Design review of a minibinder against a betaproteobacterial C-type cytochrome

The target is a C-type cytochrome from Betaproteobacteria, or possibly one domain of it.

Target sequence: MFRVRAWRTSTARHALFLLGMALACGPSAAQKSADPARGAAKAAACLACHGSAEKPAQAGVPLLAGQHHEFLVLQMFYLREGLRDVPQMAGMLKGYADRDLEDVAAYFARQSLPGRKSSTNGALRARGEDVAKSRGCNGCHLDDYSGQKHVPRIASQGEDYLVLALQSYRDNKRTGTDTSMNEAMYQVSDADIAALAHFLAHR

Starting binder sequence: MSLKDIFQEMVLYLVSTEARILLERSQKNPKITEEQKKKIKEKYFEFERKILTADAKEIVELHEKGLEEVSKIAGMPFPEIRQ

This is the structural model for those sequences.
Amino acid sequence: MFRVRAWRTSTARHALFLLGMALACGPSAAQKSADPARGAAKAAACLACHGSAEKPAQAGVPLLAGQHHEFLVLQMFYLREGLRDVPQMAGMLKGYADRDLEDVAAYFARQSLPGRKSSTNGALRARGEDVAKSRGCNGCHLDDYSGQKHVPRIASQGEDYLVLALQSYRDNKRTGTDTSMNEAMYQVSDADIAALAHFLAHR
Amino acid sequence: MSLKDIFQEMVLYLVSTEARILLERSQKNPKITEEQKKKIKEKYFEFERKILTADAKEIVELHEKGLEEVSKIAGMPFPEIRQ
Repeated sequence: MFRVRAWRTSTARHALFLLGMALACGPSAAQKSADPARGAAKAAACLACHGSAEKPAQAGVPLLAGQHHEFLVLQMFYLREGLRDVPQMAGMLKGYADRDLEDVAAYFARQSLPGRKSSTNGALRARGEDVAKSRGCNGCHLDDYSGQKHVPRIASQGEDYLVLALQSYRDNKRTGTDTSMNEAMYQVSDADIAALAHFLAHR
Repeated sequence: MSLKDIFQEMVLYLVSTEARILLERSQKNPKITEEQKKKIKEKYFEFERKILTADAKEIVELHEKGLEEVSKIAGMPFPEIRQ
């Protein structure tokens, strides 16, 4: 009786919540704007470095496949406007209109995630999991580290990129519109960053 | 709503929320003196007035400059202010 009741009530709450949100929120402007087919054409040059579901990104370069649309749009806006300094991306978004950023973001957001890689270092993975829990990473990135909206997916991200990104937030070389990551990474050691990156990359 | 308007609204919301949180944390931080708290509050209200007429790029630039200024006033990096 308990398991059946919990299953039915969970399903009912989920269904009613989704219906309630749909009724309370009219069509969003995002439904009108993004075109992933147009985005595919505009994203062709990105794949050489950023990879795809079938090809890994280059070392230290983030995987974009399966990343959230809102996060991608914000990051490309920052990069195009010179608000985020990444020398490897210098000039790459020159000439991209706002619609191009939306369309490229829609393209990548629809891509399949690459297969998860198993860890070969269990101790480092376990240390990274402990760091993620103690720092409360799942409070924003969700329990599976998949993220949502402007909070990125960090599960299965490139390990080298995660090290660089986490160090950048810790050292205040990267902030953006949300300084929560700078607070979360404040005074985190290089050893704990390495462990955290290893854990997330193999999640 | 245009793509430009969507960017501007998102940026304004995220930055305004973040600036308000930094102010609130600074006012509760035991390492920050009452004189410093007053100066930080003055910088926050100056920032709020400026973003009323700023575009998305200007809002981000004002926010980044504000983080540096508040850190200087507080004598600590802004992530420590948030603690």

All structures and effects described here come from computation, and none rests on a binding measurement.

The first variant, p.Lys57Met/p.Phe78Ser, is expected to be a much weaker binder than the starting design. Binder Lys57, in helix 3, forms a salt bridge with target Glu81 and rests against Leu83, while binder Phe78, in helix 4, lies on the target's Asn172, Thr175, Thr179 and Asn182. Methionine removes the charge and serine removes the ring. No reliable pose emerges, and either loss could be responsible.

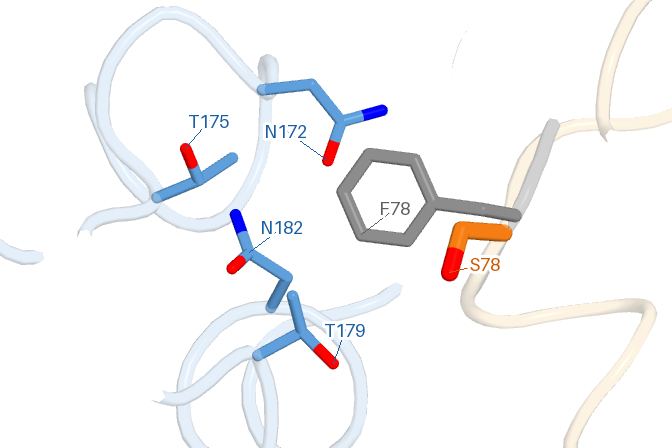
Binder p.Phe78Ser, overlaid on the earlier pose near target Asn172, Thr175, Thr179 and Asn182, with the old side chain gray, the new one orange and target residues blue. Throughout, dashed lines are the polar contacts of just the one model drawn; only those that persist from model to model count as bonds in the text.

With p.Phe7Tyr/p.His63Ala, the modelled interaction gets far weaker. Binder Phe7, in helix 1, sits against target Val73, and binder His63, in helix 3, only grazes target Gly176, Thr177 and Thr179. A hydroxyl may be unwelcome beside the nonpolar valine, but the variant cannot be placed with confidence, and the two replacements are not separated.

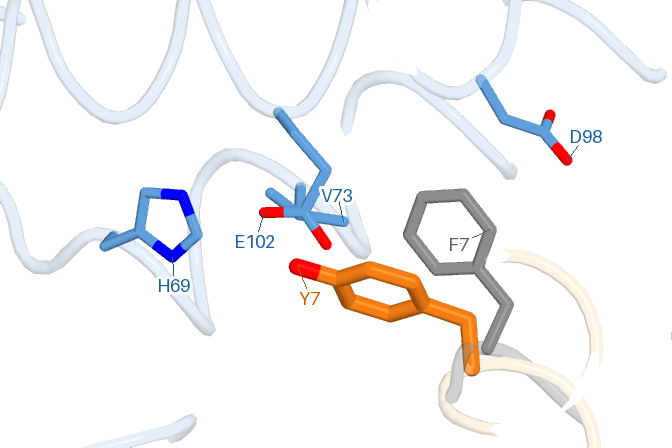
Binder p.Phe7Tyr, overlaid on the earlier pose near target His69, Val73, Asp98 and Glu102.

The pair p.Leu67Met/p.Glu80Asp is predicted to diminish binding sharply. Both positions keep their partners: binder residue 67 in helix 3 still touches target Thr179, and Asp80 in helix 4 still hydrogen-bonds to target Tyr186. The pose moves, however, and binder helix 1 loses the contacts of Leu14 with target His150, Val15 with target Thr177 and Arg25 with target Glu183. Small changes in shape or reach can apparently disturb distant parts of the interface.

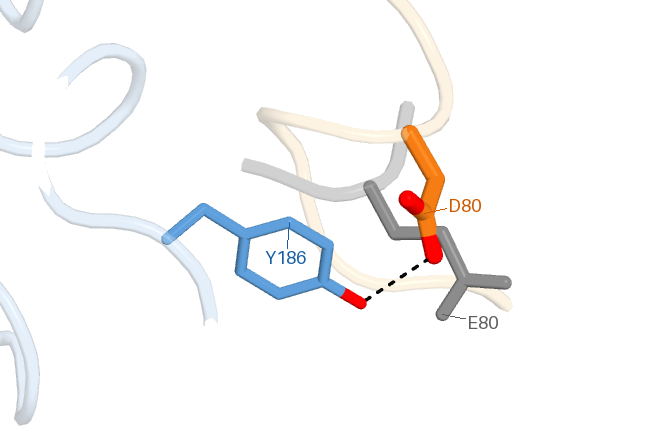
Binder p.Glu80Asp beside target Tyr186.

Predicted affinity is lower for p.Lys4Arg/p.Lys57Arg. Binder position 4, in helix 1, only brushes target Asp98 with either side chain. Binder Arg57 keeps the salt bridge to target Glu81 and the contact with Leu83, and adds a hydrogen bond to the Glu81 backbone. The pose shifts, but these local contacts do not explain the decline.

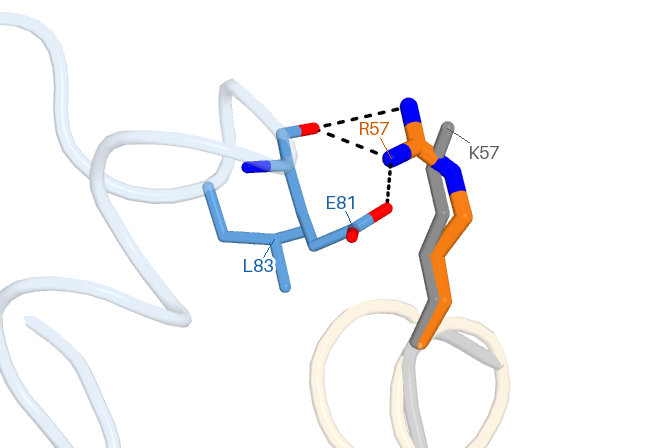
Binder p.Lys57Arg near target Glu81 and Leu83, with the old binder overlaid on the new pose.

Combining replacements as p.Leu3Ser/p.Glu18Arg is expected to hurt badly. In helix 1, binder Leu3 nestles among target Ser33, Asp98, Arg99 and Glu102, a surface that serine is probably too small to cover. Binder Glu18, in the same helix, hydrogen-bonds to target Thr179 and lies near the like-charged Asp178. Arginine would remove that repulsion but adds bulk. Without a dependable pose, neither effect can be judged alone.

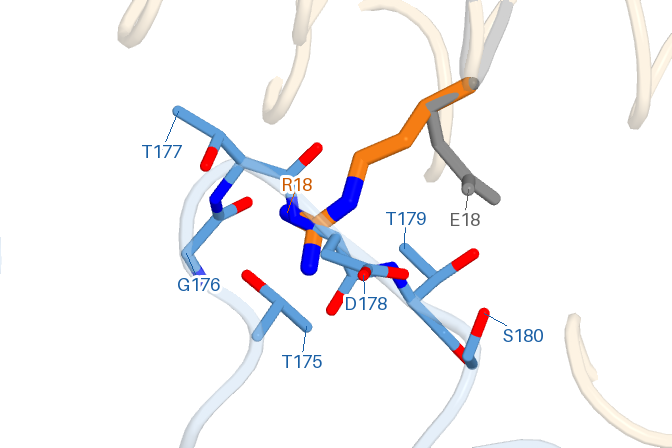
Binder p.Glu18Arg, overlaid on the earlier pose beside the target stretch from Thr175 to Ser180.

For p.Glu18Gln/p.Phe78Ala, predicted affinity is much lower. Glutamine neutralizes binder position 18 with little change in size, whereas alanine strips the ring that binder Phe78 lays on target Asn172, Thr175, Thr179 and Asn182. Again the pose is unresolved. Shrinking position 78 is a plausible cause, though it is not isolated here.

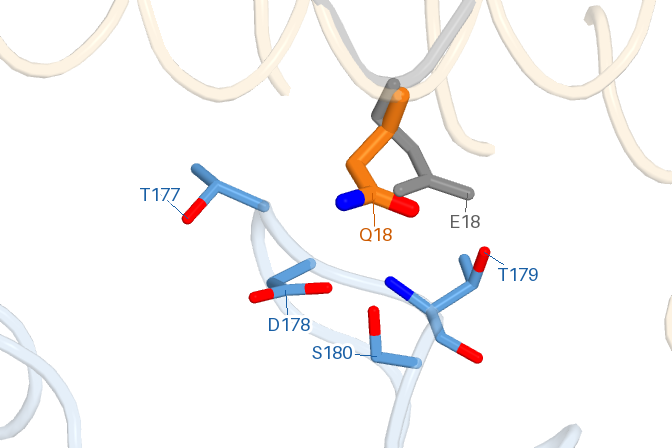
Binder p.Glu18Gln, overlaid on the earlier pose near target Thr177, Asp178, Thr179 and Ser180.

The single replacement p.Phe7Ile is predicted to boost binding greatly, and it becomes the working design. Where binder Phe7 lay against target Val73, Ile7 reaches Val73, Phe77 and Asp98, and its neighbor, binder Ile6, gains a contact with target Ala30. A compact, branched hydrocarbon seems to fit this helical surface more closely than a flat ring does.

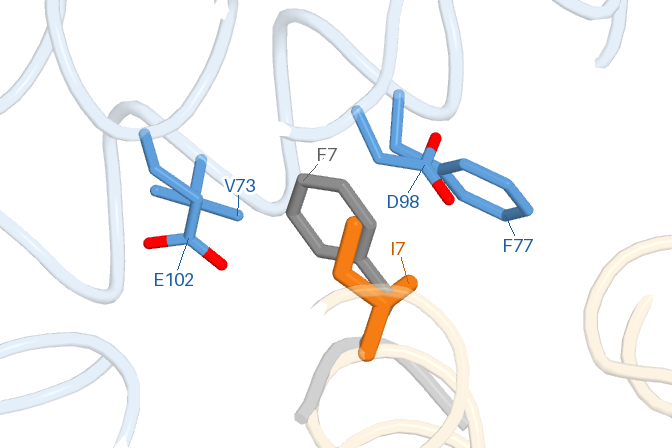
Binder p.Phe7Ile near target Val73, Phe77, Asp98 and Glu102, with the old binder overlaid on the new pose.

Adding p.Lys57Leu makes the modelled interaction much weaker than that of the working design. Binder Leu57 still lies against target Glu81 and Leu83, but it cannot make the hydrogen bond that Lys57 now donates to the Glu81 backbone. Elsewhere, binder Arg82 loses its hydrogen bond to target Ser180 and gains packing against Thr179. The charged tip of lysine probably matters beside this acidic residue, since nonpolar contact alone does not substitute for it.

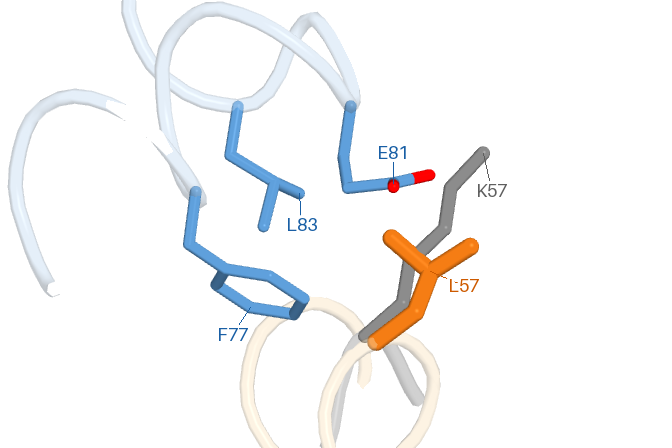
Binder p.Lys57Leu near target Phe77, Glu81 and Leu83.

The variant p.Phe78Leu is expected to be a weaker binder. Binder Phe78 spans target Asn172, Thr175, Thr179 and Asn182, but leucine only skims Thr179. The pose changes: binder Arg25 loses its salt bridge to target Glu183, binder Leu67 leaves target Thr179, and binder Glu9 and Leu12 meet target Phe17 and Arg13, respectively. This suggests that the breadth of the ring anchors helix 4, consistent with the serine and alanine variants.

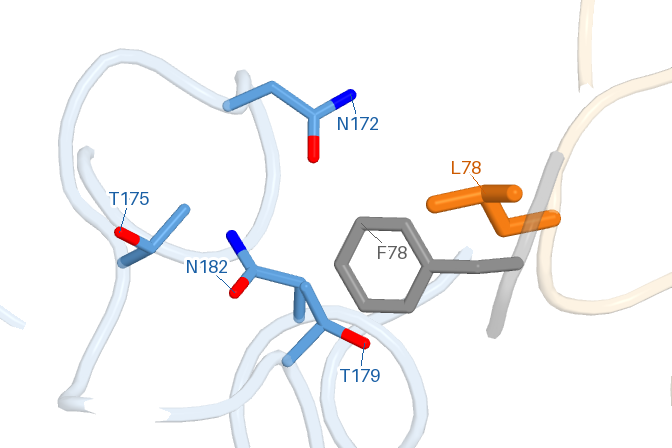
Binder p.Phe78Leu near target Asn172, Thr175, Thr179 and Asn182.

Predicted affinity is essentially unchanged by p.Lys4Gly/p.Glu18Leu, which is not carried forward. Binder position 4 remains at the fringe of target Asp98. Binder Leu18 gives up the glutamate's hydrogen bonds to target Thr179 and Ser180, escapes the repulsion from Asp178 and settles against Thr177. Binder Gln83 gains a hydrogen bond to the backbone of target Glu183, while binder Leu67 loses touch with target Thr179. The gains and losses may simply cancel.

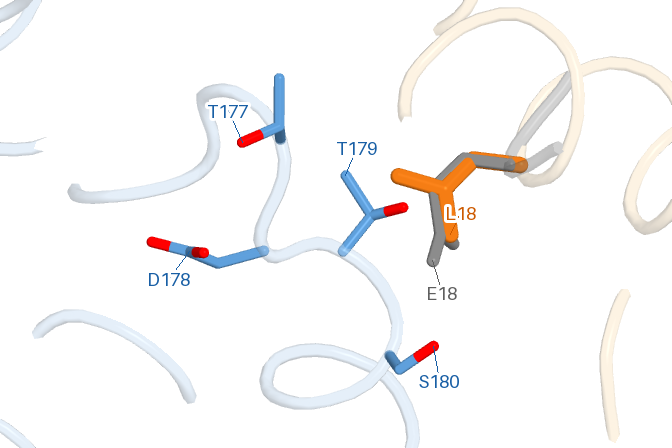
Binder p.Glu18Leu near target Thr177, Asp178, Thr179 and Ser180.

The pair p.Glu18Asp/p.Arg82Leu is expected to help, and both replacements join Ile7 in the working design. The shorter binder Asp18 no longer bonds to target Ser180, but tucks against Asp178 and Thr179 and hydrogen-bonds to both the side chain and the backbone of Thr179, despite the like charge nearby. In helix 4, binder Leu82 stays against target Glu183 while giving up the arginine's salt bridge to it and its hydrogen bonds to target Thr179 and Ser180.

Around them, binder Pro79 gains contact with target Asn172, binder Gln83 bonds to the backbone of target Glu183, and binder Pro77 leaves target Tyr186. A snugger fit to the Thr179 loop may outweigh the lost polar contacts, but neither replacement can take the credit alone.

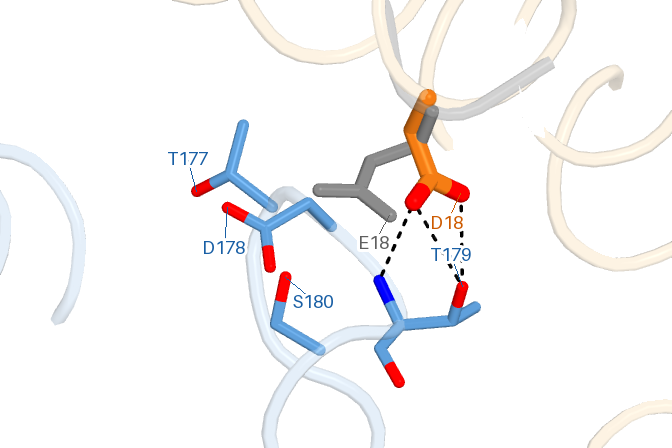
Binder p.Glu18Asp near target Thr177, Asp178, Thr179 and Ser180.

With p.Leu52Lys/p.Glu64Met, the modelled interaction stays about as strong, and the working design is retained. Binder position 52, in helix 2, has no consistent contact with the target before or after. In helix 3, binder Glu64 hardly reaches target Leu83, whereas Met64 lies on both Tyr78 and Leu83. Methionine suits these hydrophobic partners, yet the added contact brings no evident gain in this pairing.

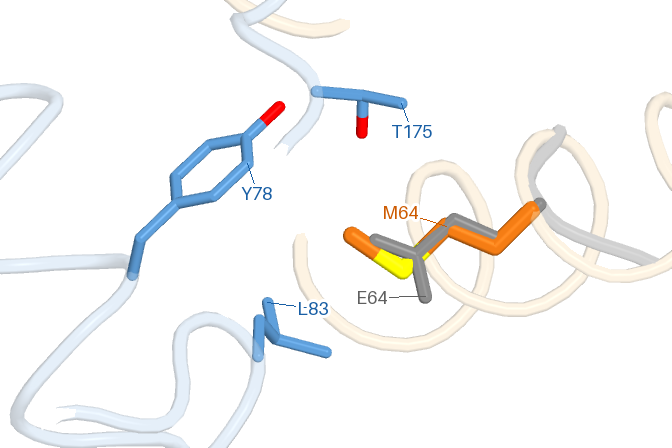
Binder p.Glu64Met near target Tyr78, Leu83 and Thr175.

The replacement p.Arg25Lys is predicted to leave binding much as it is, and is not adopted. Lysine at this position in binder helix 1 forms the same salt bridge to target Glu183 as arginine, so either positive group appears adequate.

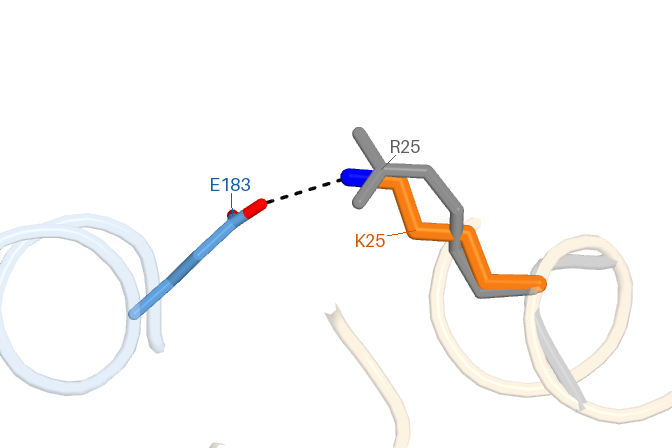
Binder p.Arg25Lys near target Glu183, with the old binder overlaid on the new pose.

For p.Val11Ile, predicted affinity is about level, so the working design keeps valine. Binder Val11, in helix 1, lightly touches target Leu74, Phe77 and Thr177, and the extra carbon of isoleucine brings firmer contact with Leu74 and Phe77. The site seems to have room for that carbon without needing it.

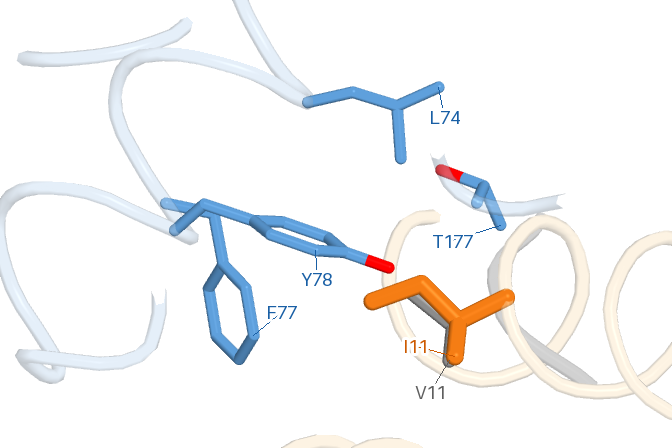
Binder p.Val11Ile near target Leu74, Phe77, Tyr78 and Thr177.

The variant p.Ile7Gln/p.Glu61Pro is expected to be a far weaker binder. Binder Gln7 keeps target Val73 and Asp98 but loses Phe77. Binder Pro61 touches target Leu83 as glutamate did, though proline may distort helix 3. Binder Met10 and Leu14 lose target Val73 and Thr177, respectively, and new contacts, including binder Val11 with target Phe77, do not appear to compensate. Either the polar amide on a hydrophobic patch or the proline could account for the drop.

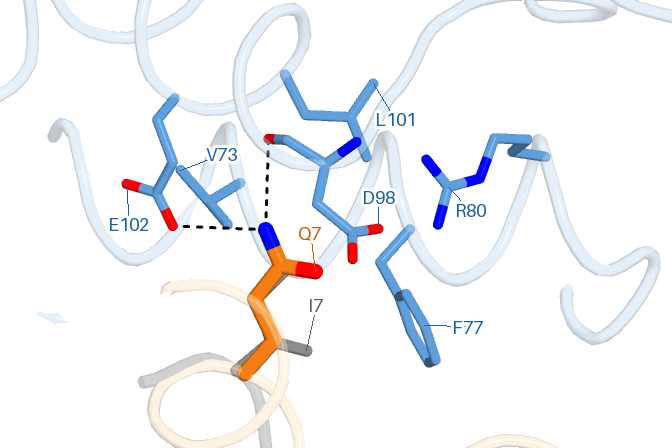
Binder p.Ile7Gln near target Val73, Phe77, Arg80, Asp98, Leu101 and Glu102.

The best design overall is p.Phe7Ile/p.Glu18Asp/p.Arg82Leu, which has a confidently modelled interface and is expected to be a much stronger binder than the starting design.

Final binder sequence: MSLKDIIQEMVLYLVSTDARILLERSQKNPKITEEQKKKIKEKYFEFERKILTADAKEIVELHEKGLEEVSKIAGMPFPEILQ

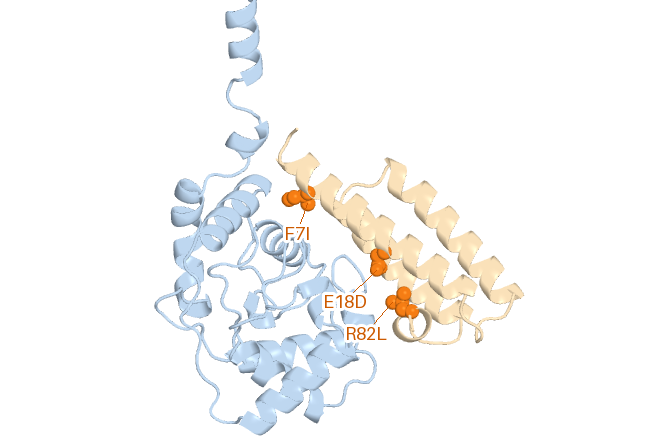
The whole final complex, with the target pale blue, the binder pale orange and side chains that differ from the start as orange spheres.

Against this target, the predictions favor nonpolar side chains along binder helix 1: Leu3 against target Asp98, Arg99 and Glu102, Met10 against target Leu74, Leu14 against target His150 and Thr177, and above all a branched Ile7 on target Val73 and Phe77. In helix 3, where binder Ala56 and Val60 cover target Phe77, Tyr78 and Leu83, they favor lysine at position 57 facing target Glu81. Helix 4 does best with the broad ring of Phe78 on target Asn172, Thr179 and Asn182, while binder Pro79, Glu80 and Gln83 gather around target Tyr186. A short Asp18 bonded to target Thr179 is favored in combination with binder Leu82, and either arginine or lysine serves at binder position 25 opposite target Glu183.

The predictions most clearly disfavor a nonpolar residue at binder position 57 and a smaller one at 78. With less certainty, because they come only in pairs, they also argue against polar residues at binder positions 3 and 7, proline at 61 and the combination of Met67 with Asp80. Extra hydrophobic contact at binder positions 11 and 64 is tolerated but shows no predicted benefit.